Engineer: The target is a bacterial XRE family transcriptional regulator, and the site mixes hydrophobic side chains with acidic groups and exposed loop backbone. How can an antibody Fv cover the greasy parts while leaving the polar ones satisfied?

The target sequence is: MIIGYSEDDIPFQSRITYPMIRWIRLSKNLTQEQFGQACRIDQSVLTRIETGEIDLSLNYESRILKGCKRLNISDHTIQSIKELVQQTGE

The starting Fv is: VH: QVQLVQSGAEVKKPGASVKVSCKASGYSLTYQKVNWMRQAPGQGLEWMGWILPFNGLITYADKFQGRVTFTLDTSISTAYMELSRLRSDDTAVYYCARGDPSTSYGFLVYWGQGTLVTVSS VL: DVVMTQSPLSLPVTLGQPASISCRSSQSLLDGDGSNNLHWYLQKPGQSPQLLIYLASNRASGVPDRFSGSGSGTDFTLKISRVEAEDVGVYYCMQDLYSPRTFGQGTKLEIK

Predicted starting complex, target first:
Amino acid sequence: MIIGYSEDDIPFQSRITYPMIRWIRLSKNLTQEQFGQACRIDQSVLTRIETGEIDLSLNYESRILKGCKRLNISDHTIQSIKELVQQTGE
Amino acid sequence: QVQLVQSGAEVKKPGASVKVSCKASGYSLTYQKVNWMRQAPGQGLEWMGWILPFNGLITYADKFQGRVTFTLDTSISTAYMELSRLRSDDTAVYYCARGDPSTSYGFLVYWGQGTLVTVSS
Amino acid sequence: DVVMTQSPLSLPVTLGQPASISCRSSQSLLDGDGSNNLHWYLQKPGQSPQLLIYLASNRASGVPDRFSGSGSGTDFTLKISRVEAEDVGVYYCMQDLYSPRTFGQGTKLEIK
Repeated sequence: MIIGYSEDDIPFQSRITYPMIRWIRLSKNLTQEQFGQACRIDQSVLTRIETGEIDLSLNYESRILKGCKRLNISDHTIQSIKELVQQTGE
Repeated sequence: QVQLVQSGAEVKKPGASVKVSCKASGYSLTYQKVNWMRQAPGQGLEWMGWILPFNGLITYADKFQGRVTFTLDTSISTAYMELSRLRSDDTAVYYCARGDPSTSYGFLVYWGQGTLVTVSS
Repeated sequence: DVVMTQSPLSLPVTLGQPASISCRSSQSLLDGDGSNNLHWYLQKPGQSPQLLIYLASNRASGVPDRFSGSGSGTDFTLKISRVEAEDVGVYYCMQDLYSPRTFGQGTKLEIK
């Protein structure tokens, strides 16, 4: 057995990156307060995540993905936003 | 393929300033913090801070607060680090580094080749 | 500041033998999602640092499987199962949970 191997290896690529969050939120025309409520993230923390001040942890990513489910934001929509953000990073 | 290319070596006298550039190619600087580190000869790595091109947010390590300035020229995908009031113990290789745009984590994936700054009388 | 303490600082190793490097942090690097914000870098002679292990135990792309990372909280270990000549250099652990980001002092691995 390889020492230090984890069955739950953390993938290098994230499902969501911080530049995506504003676009995900605005896809439902929501304020940061409203989106924070859906994600169970305090508005002040969400603002700092959206700006890149705070790194987007797995915990916050999971909460945002769960919030997206509650808001009926599809995986297709999320993936489309991810591709756009990666391509237009200027 | 992401590359960070830094400006060339500099020789400076105590009391002067130095400005090191870090040009990104292969993707835009916009969403990844540009971190600056230094490494004195024969010593370990020391983090100096970061600048986030997306919105201009800056964090300086307290040790360098007041002497270091990070700036950007996003039109040429270039970040700059300026260190003022140089001392002989500022002699080091200076590195820029940043994460991968596909990840939300801040760990440093791409590093510049380093810029030797020598401060001597 | 979070202090990162590496042991040993000098590590002479015979080719083909295992090597182990310890990194201890002055504060827990385990965040609220259960991820350890500890990363390992290798700086080969004359080169810039390169990422080996991210989040304590995950190998970066292109890193051979003889490298493994383990540990949690405050105690972390980098292991090389069978040292090769290309593994020579200085190994650093780094934490990025707390500001300022801090590195260990480095462990210089040499072939003896």

Analyst: Every structure and outcome here comes from a prediction model, so real binding may differ. HC and LC mark the antibody's heavy and light chains, with residues numbered sequentially along each chain. Each mutant is compared with the parent sequence, meaning the best design up to that point.

Engineer: What does HC N55H in CDR-H2 do?

Analyst: Predicted binding is essentially unchanged. Asparagine hydrogen-bonds to the backbone of target T51, whereas histidine rests against that residue. The pose shifts, and HC L52 loses contact with target Y18. The swap is not kept.

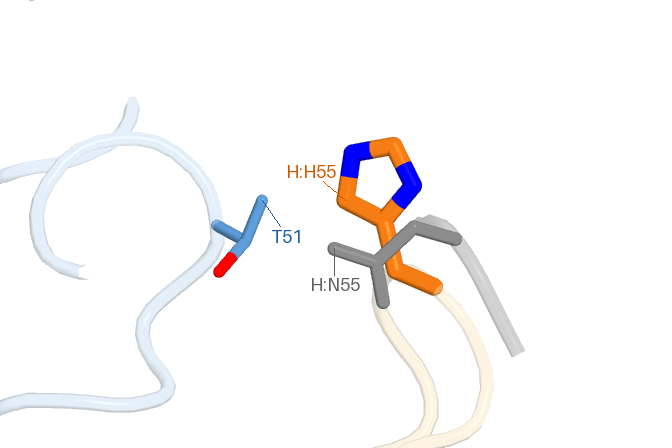
HC N55H is shown near target T51, with the old side chain gray, the new one orange and the target blue. Each close-up shows one of several predicted models, with close polar atoms joined by dashes; only those that persist from model to model count as bonds in the text.

Engineer: And HC F54L in CDR-H2, together with the framework swap LC Y54N?

Analyst: That mutant ranks lower. In the parent sequence, HC F54 lies against target Y18, while LC Y54 touches target F12 and hydrogen-bonds to the backbone of target I10 and F12. Removing both rings plausibly costs contact, but the mutant has no reliable pose, and neither swap can be singled out.

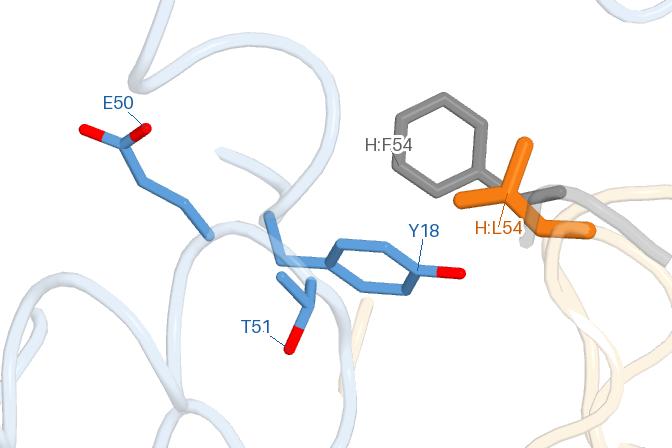
HC F54L is shown with target Y18, E50 and T51.

Engineer: How about HC S102K in CDR-H3 with LC D33N in CDR-L1?

Analyst: Predicted binding is sharply reduced. HC S102 touches target Q13 and pairs backbone to backbone with target S14. LC D33 sits against target L58 and N59, hydrogen-bonding to the latter's backbone. The mutant cannot be placed confidently, so the cause stays open.

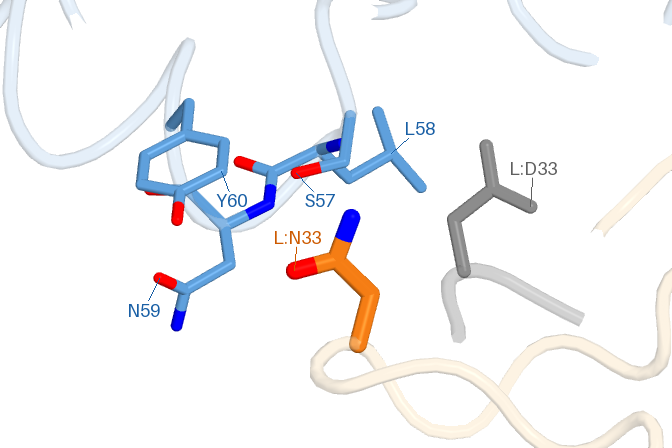
LC D33N is shown with target S57, L58, N59 and Y60.

Engineer: What happens with LC G34I in CDR-L1?

Analyst: It ranks far higher and becomes the parent sequence. Glycine makes no lasting contact, but isoleucine reaches target L58 and N59. Covering that leucine with a branched hydrocarbon probably explains the gain, which comes even though HC T103 and S104 lose hydrogen bonds to the target.

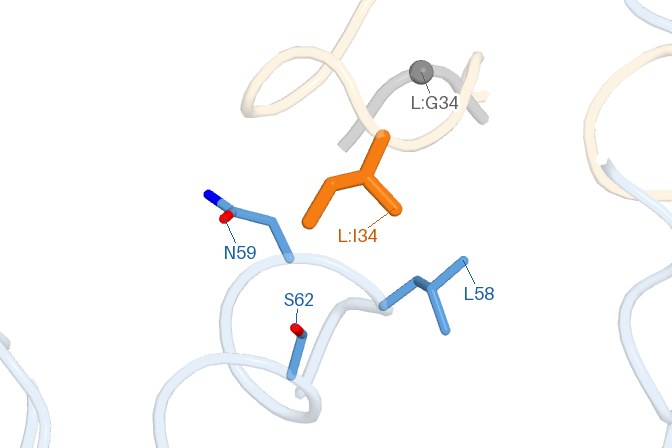
LC G34I is shown with target L58, N59 and S62.

Engineer: How does HC L57Y in CDR-H2 fare?

Analyst: It ranks worse, so leucine stays. Both side chains lie against target E53, and the contacts do not explain the difference.

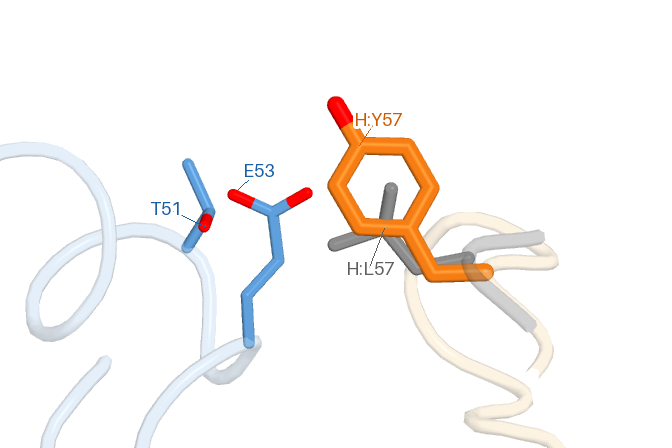
HC L57Y is shown with target T51 and E53.

Engineer: What about HC T30I in CDR-H1 plus LC D31E in CDR-L1?

Analyst: Predicted binding is improved, and both swaps carry forward. HC T30 has no stable contact, and isoleucine only grazes target G89. At LC 31, the longer glutamate keeps the negative charge, the hydrogen bond to target S57 and the packing against target N59, but gives up a hydrogen bond to N59. Elsewhere, HC S104 gains contact with target Y18, and LC N58 stops packing against target I10. The credit cannot be assigned to either swap.

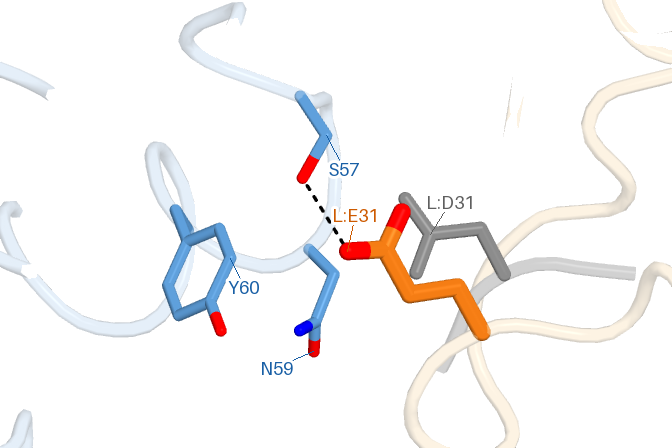
LC D31E is shown with target S57, N59 and Y60.

Engineer: And HC Y31L with LC E31L, in those same loops?

Analyst: This pair ranks far lower. HC Y31 lies across target Y18, P19 and G89, with a hydrogen bond from its backbone to Y18, and LC E31 bonds to target S57. Leucine offers neither a broad ring nor a polar tip. Either loss could matter, though there is no dependable pose to check.

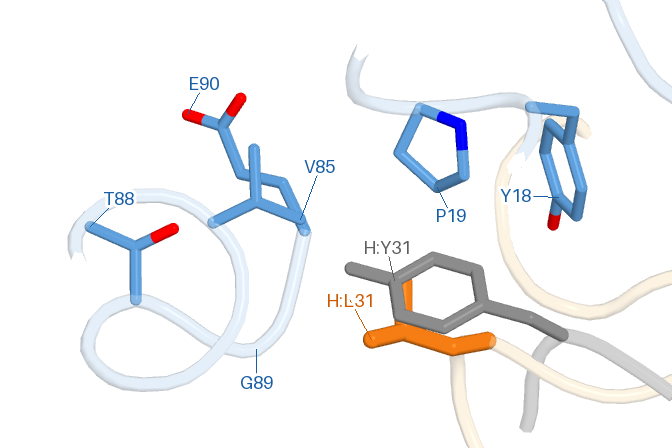
HC Y31L is shown with target Y18, P19, V85 and G89.

Engineer: What does HC N55L in CDR-H2 give?

Analyst: Predicted binding is greatly reduced. Leucine touches target T51 but cannot make asparagine's hydrogen bond to its backbone, and HC S104 trades contact with target Y18 for a bond to target S14. Histidine also loses the T51 bond without penalty, in an earlier parent sequence, so the likelier problem is a wholly nonpolar group beside polar backbone.

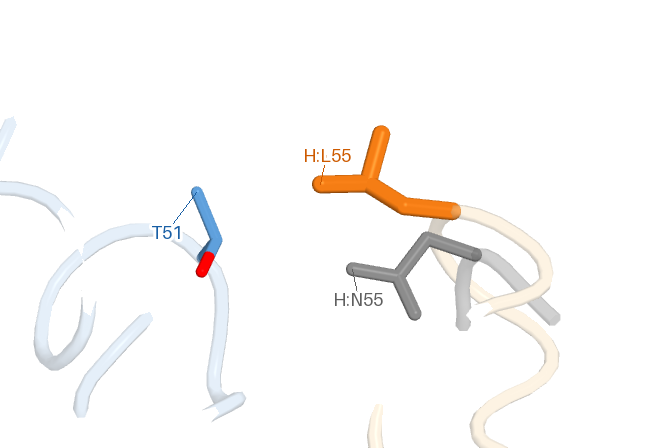
HC N55L is shown with target T51.

Engineer: How about LC A56V in CDR-L2?

Analyst: The ranking is about level, and alanine stays. Neither residue steadily engages the target. LC I34 picks up contacts with target I2 and N59, to no evident benefit.

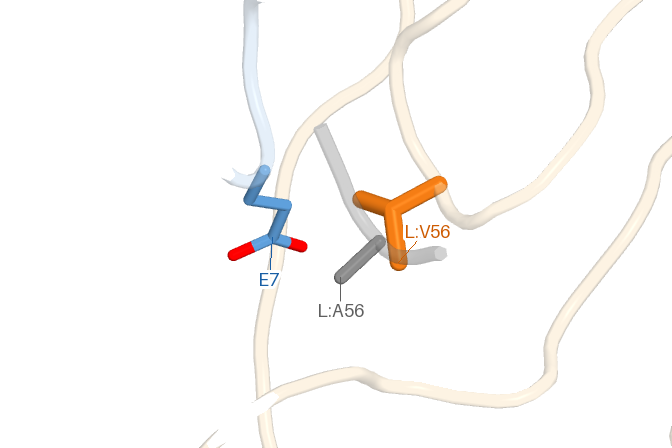
LC A56V is shown with target E7.

Engineer: What comes of HC Y31F in CDR-H1 with HC S102R in CDR-H3?

Analyst: Predicted binding is about the same, so neither is kept. Phenylalanine preserves tyrosine's contacts with target Y18, P19 and G89, suggesting that the hydroxyl is dispensable. Arginine loses a hydrogen bond that serine now makes to the backbone of target F12, but retains the Q13 contact and S14 backbone pairing on the target. HC Y105 adds packing against target E61.

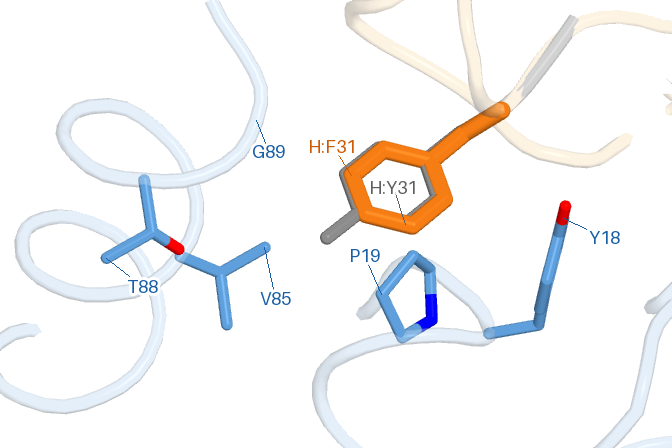
HC Y31F is shown with target Y18, P19, V85 and G89.

Engineer: And LC S61W in CDR-L2?

Analyst: It ranks alongside the parent sequence and is not adopted. Serine just brushes target D9, while tryptophan settles against target Y5. An extra aromatic contact at the edge apparently adds little.

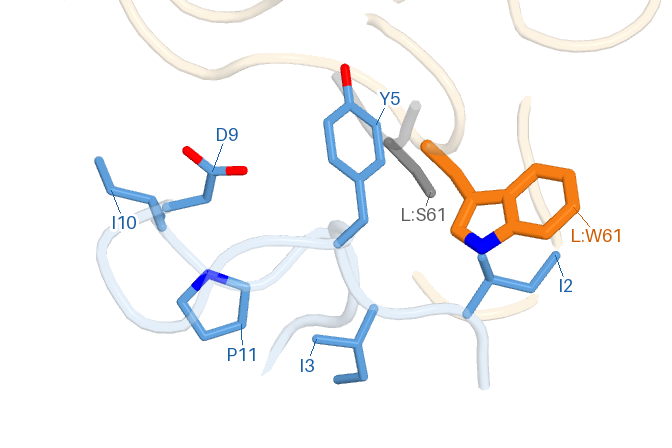
LC S61W is shown with target Y5, D9 and their neighbors.

Engineer: What about HC Y105H in CDR-H3?

Analyst: That mutant ranks worse. Both rings lie against target S57 and L58, but only tyrosine hydrogen-bonds to target E61. The shorter histidine probably cannot reach the carboxylate, and tyrosine stays.

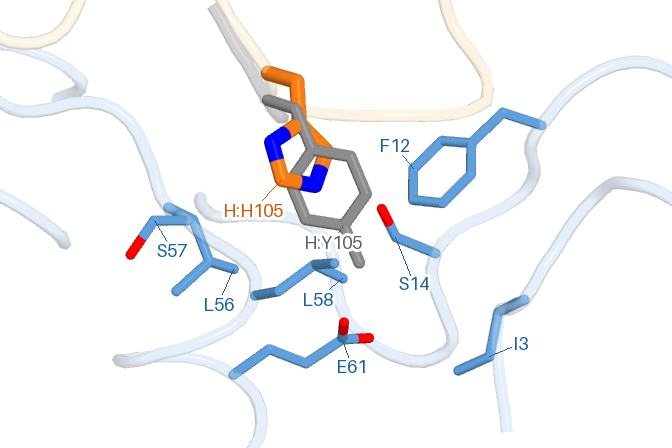
HC Y105H is shown with target S57, L58 and E61.

Engineer: How do HC S102K and HC F107Y behave together in CDR-H3?

Analyst: They leave predicted binding roughly unchanged and are not kept. Lysine retains the contacts with target Q13 and S14, adding a backbone-mediated bond to S14 but losing serine's bond to target F12. Tyrosine only skims F12, where phenylalanine packs against it. New contacts from HC T103 and Y105 may compensate. Tolerance of lysine here casts suspicion on LC D33N in the earlier pair, though the background differs.

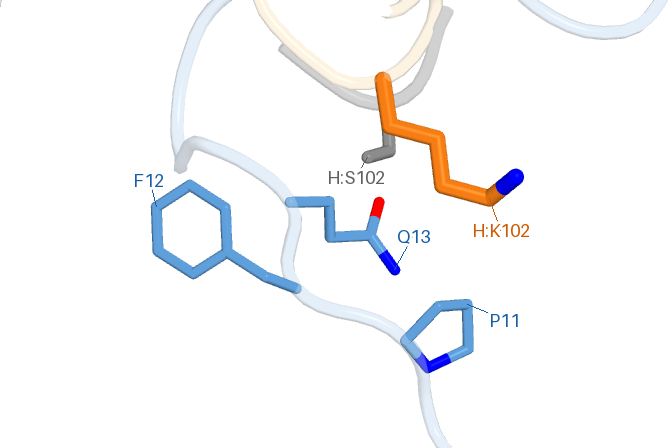
HC S102K is shown with target P11, F12 and Q13.

Engineer: What does HC F54D in CDR-H2 do?

Analyst: It ranks better and becomes the parent sequence. Aspartate keeps the contact with target Y18 and adds a hydrogen bond to it, which phenylalanine cannot offer. A carboxylate suits a tyrosine hydroxyl, so this is a plausible cause. However, HC Y31 and S104 also lose their bonds to target Y18, while HC T103 and S104 regain bonds to target F12 and S14, respectively, and that rearrangement may contribute.

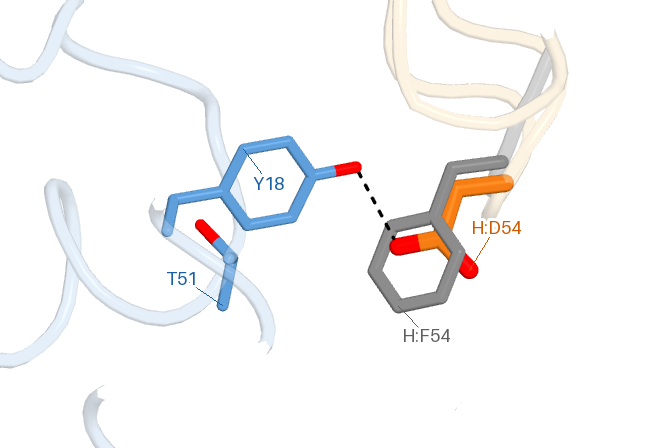
HC F54D is shown with target Y18 and T51.

Engineer: And LC S35D in CDR-L1?

Analyst: Predicted binding is much reduced. Aspartate keeps serine's contact with target L58 and adds hydrogen bonds to the backbone of target L58 and N59, but the pose moves. HC D100, T103 and V109 lose interactions with target F12, and LC D96 comes close to the similarly negative target D55. Those costs seem to outweigh the local gains.

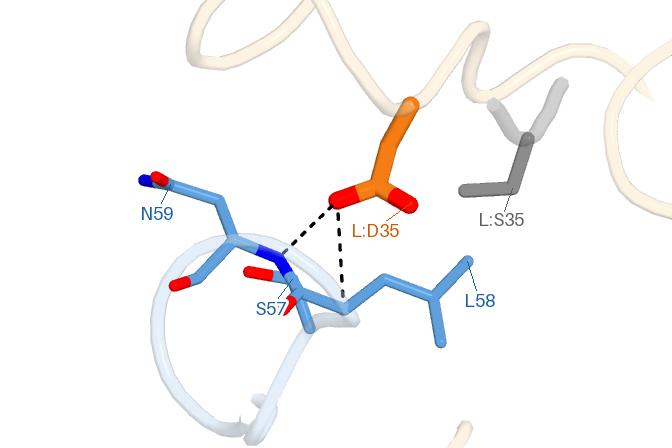
LC S35D is shown with target S57, L58 and N59.

Engineer: How does LC N58Y in CDR-L2 compare?

Analyst: The ranking hardly moves, and asparagine stays. It touches target D9 and I10 and bonds to the I10 backbone, whereas tyrosine scarcely reaches I10. HC S28 gains contact with target E90, while HC T103 stops packing against target F12.

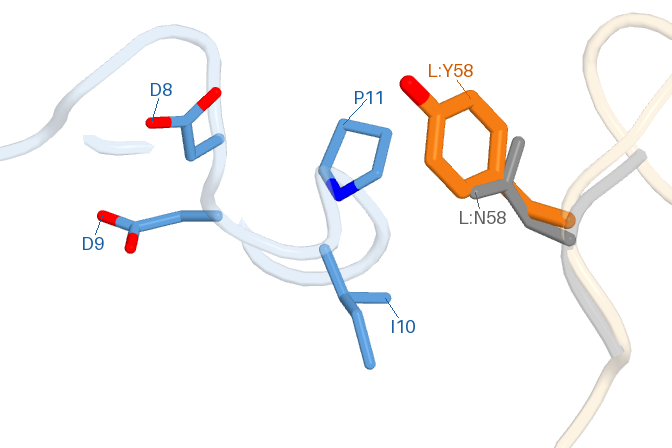
LC N58Y is shown with target D8, D9, I10 and P11.

Engineer: What about HC S102Y in CDR-H3 with LC N58I in CDR-L2?

Analyst: Predicted binding is effectively unchanged, and neither is adopted. Tyrosine keeps the contact with target Q13 and the backbone pairing with target S14, while neighboring HC T103 and S104 reshuffle their contacts. Isoleucine loses asparagine's hold on target D9 and I10, again suggesting that those contacts are expendable.

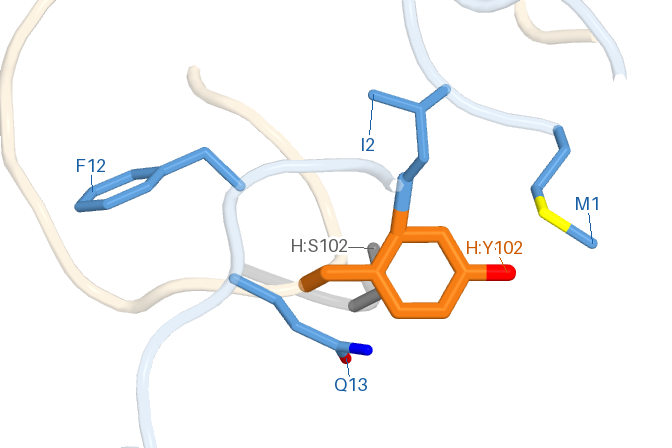
HC S102Y is shown with target M1, I2, F12 and Q13.

Engineer: Which design ranks highest overall?

Analyst: The one carrying HC T30I, HC F54D, LC D31E and LC G34I. It ranks far above the start, and its interface is predicted with confidence.

Its sequence is: VH: QVQLVQSGAEVKKPGASVKVSCKASGYSLIYQKVNWMRQAPGQGLEWMGWILPDNGLITYADKFQGRVTFTLDTSISTAYMELSRLRSDDTAVYYCARGDPSTSYGFLVYWGQGTLVTVSS VL: DVVMTQSPLSLPVTLGQPASISCRSSQSLLEGDISNNLHWYLQKPGQSPQLLIYLASNRASGVPDRFSGSGSGTDFTLKISRVEAEDVGVYYCMQDLYSPRTFGQGTKLEIK

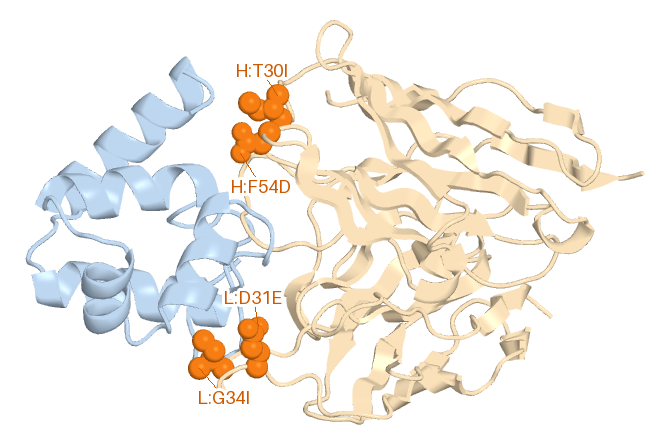
The final complex shows the target in pale blue and the binder in pale orange, with side chains that differ from the start as orange spheres.

Engineer: So what does this target want from a binder?

Analyst: The predictions favor covering three hydrophobic spots, with polar partners alongside. Target L58 takes a branched hydrophobe at LC 34 and a tyrosine at HC 105 that also reaches target E61, with LC E31 bonding to target S57 nearby. Target Y18 takes an aromatic ring at HC 31 and aspartate at HC 54. Target F12 is surrounded by HC D100, T103, F107 and V109 and by LC Y54. HC K33 and LC R101 form salt bridges with target D55, though no swap tests them.

HC 102, which bonds through its backbone, and LC 58 appear tolerant of varied side chains. The predictions favor keeping HC 55 polar and avoiding tyrosine at HC 57, histidine at HC 105 and aspartate at LC 35, where new hydrogen bonds come with a loosened hold on target F12 and like charges drawn together.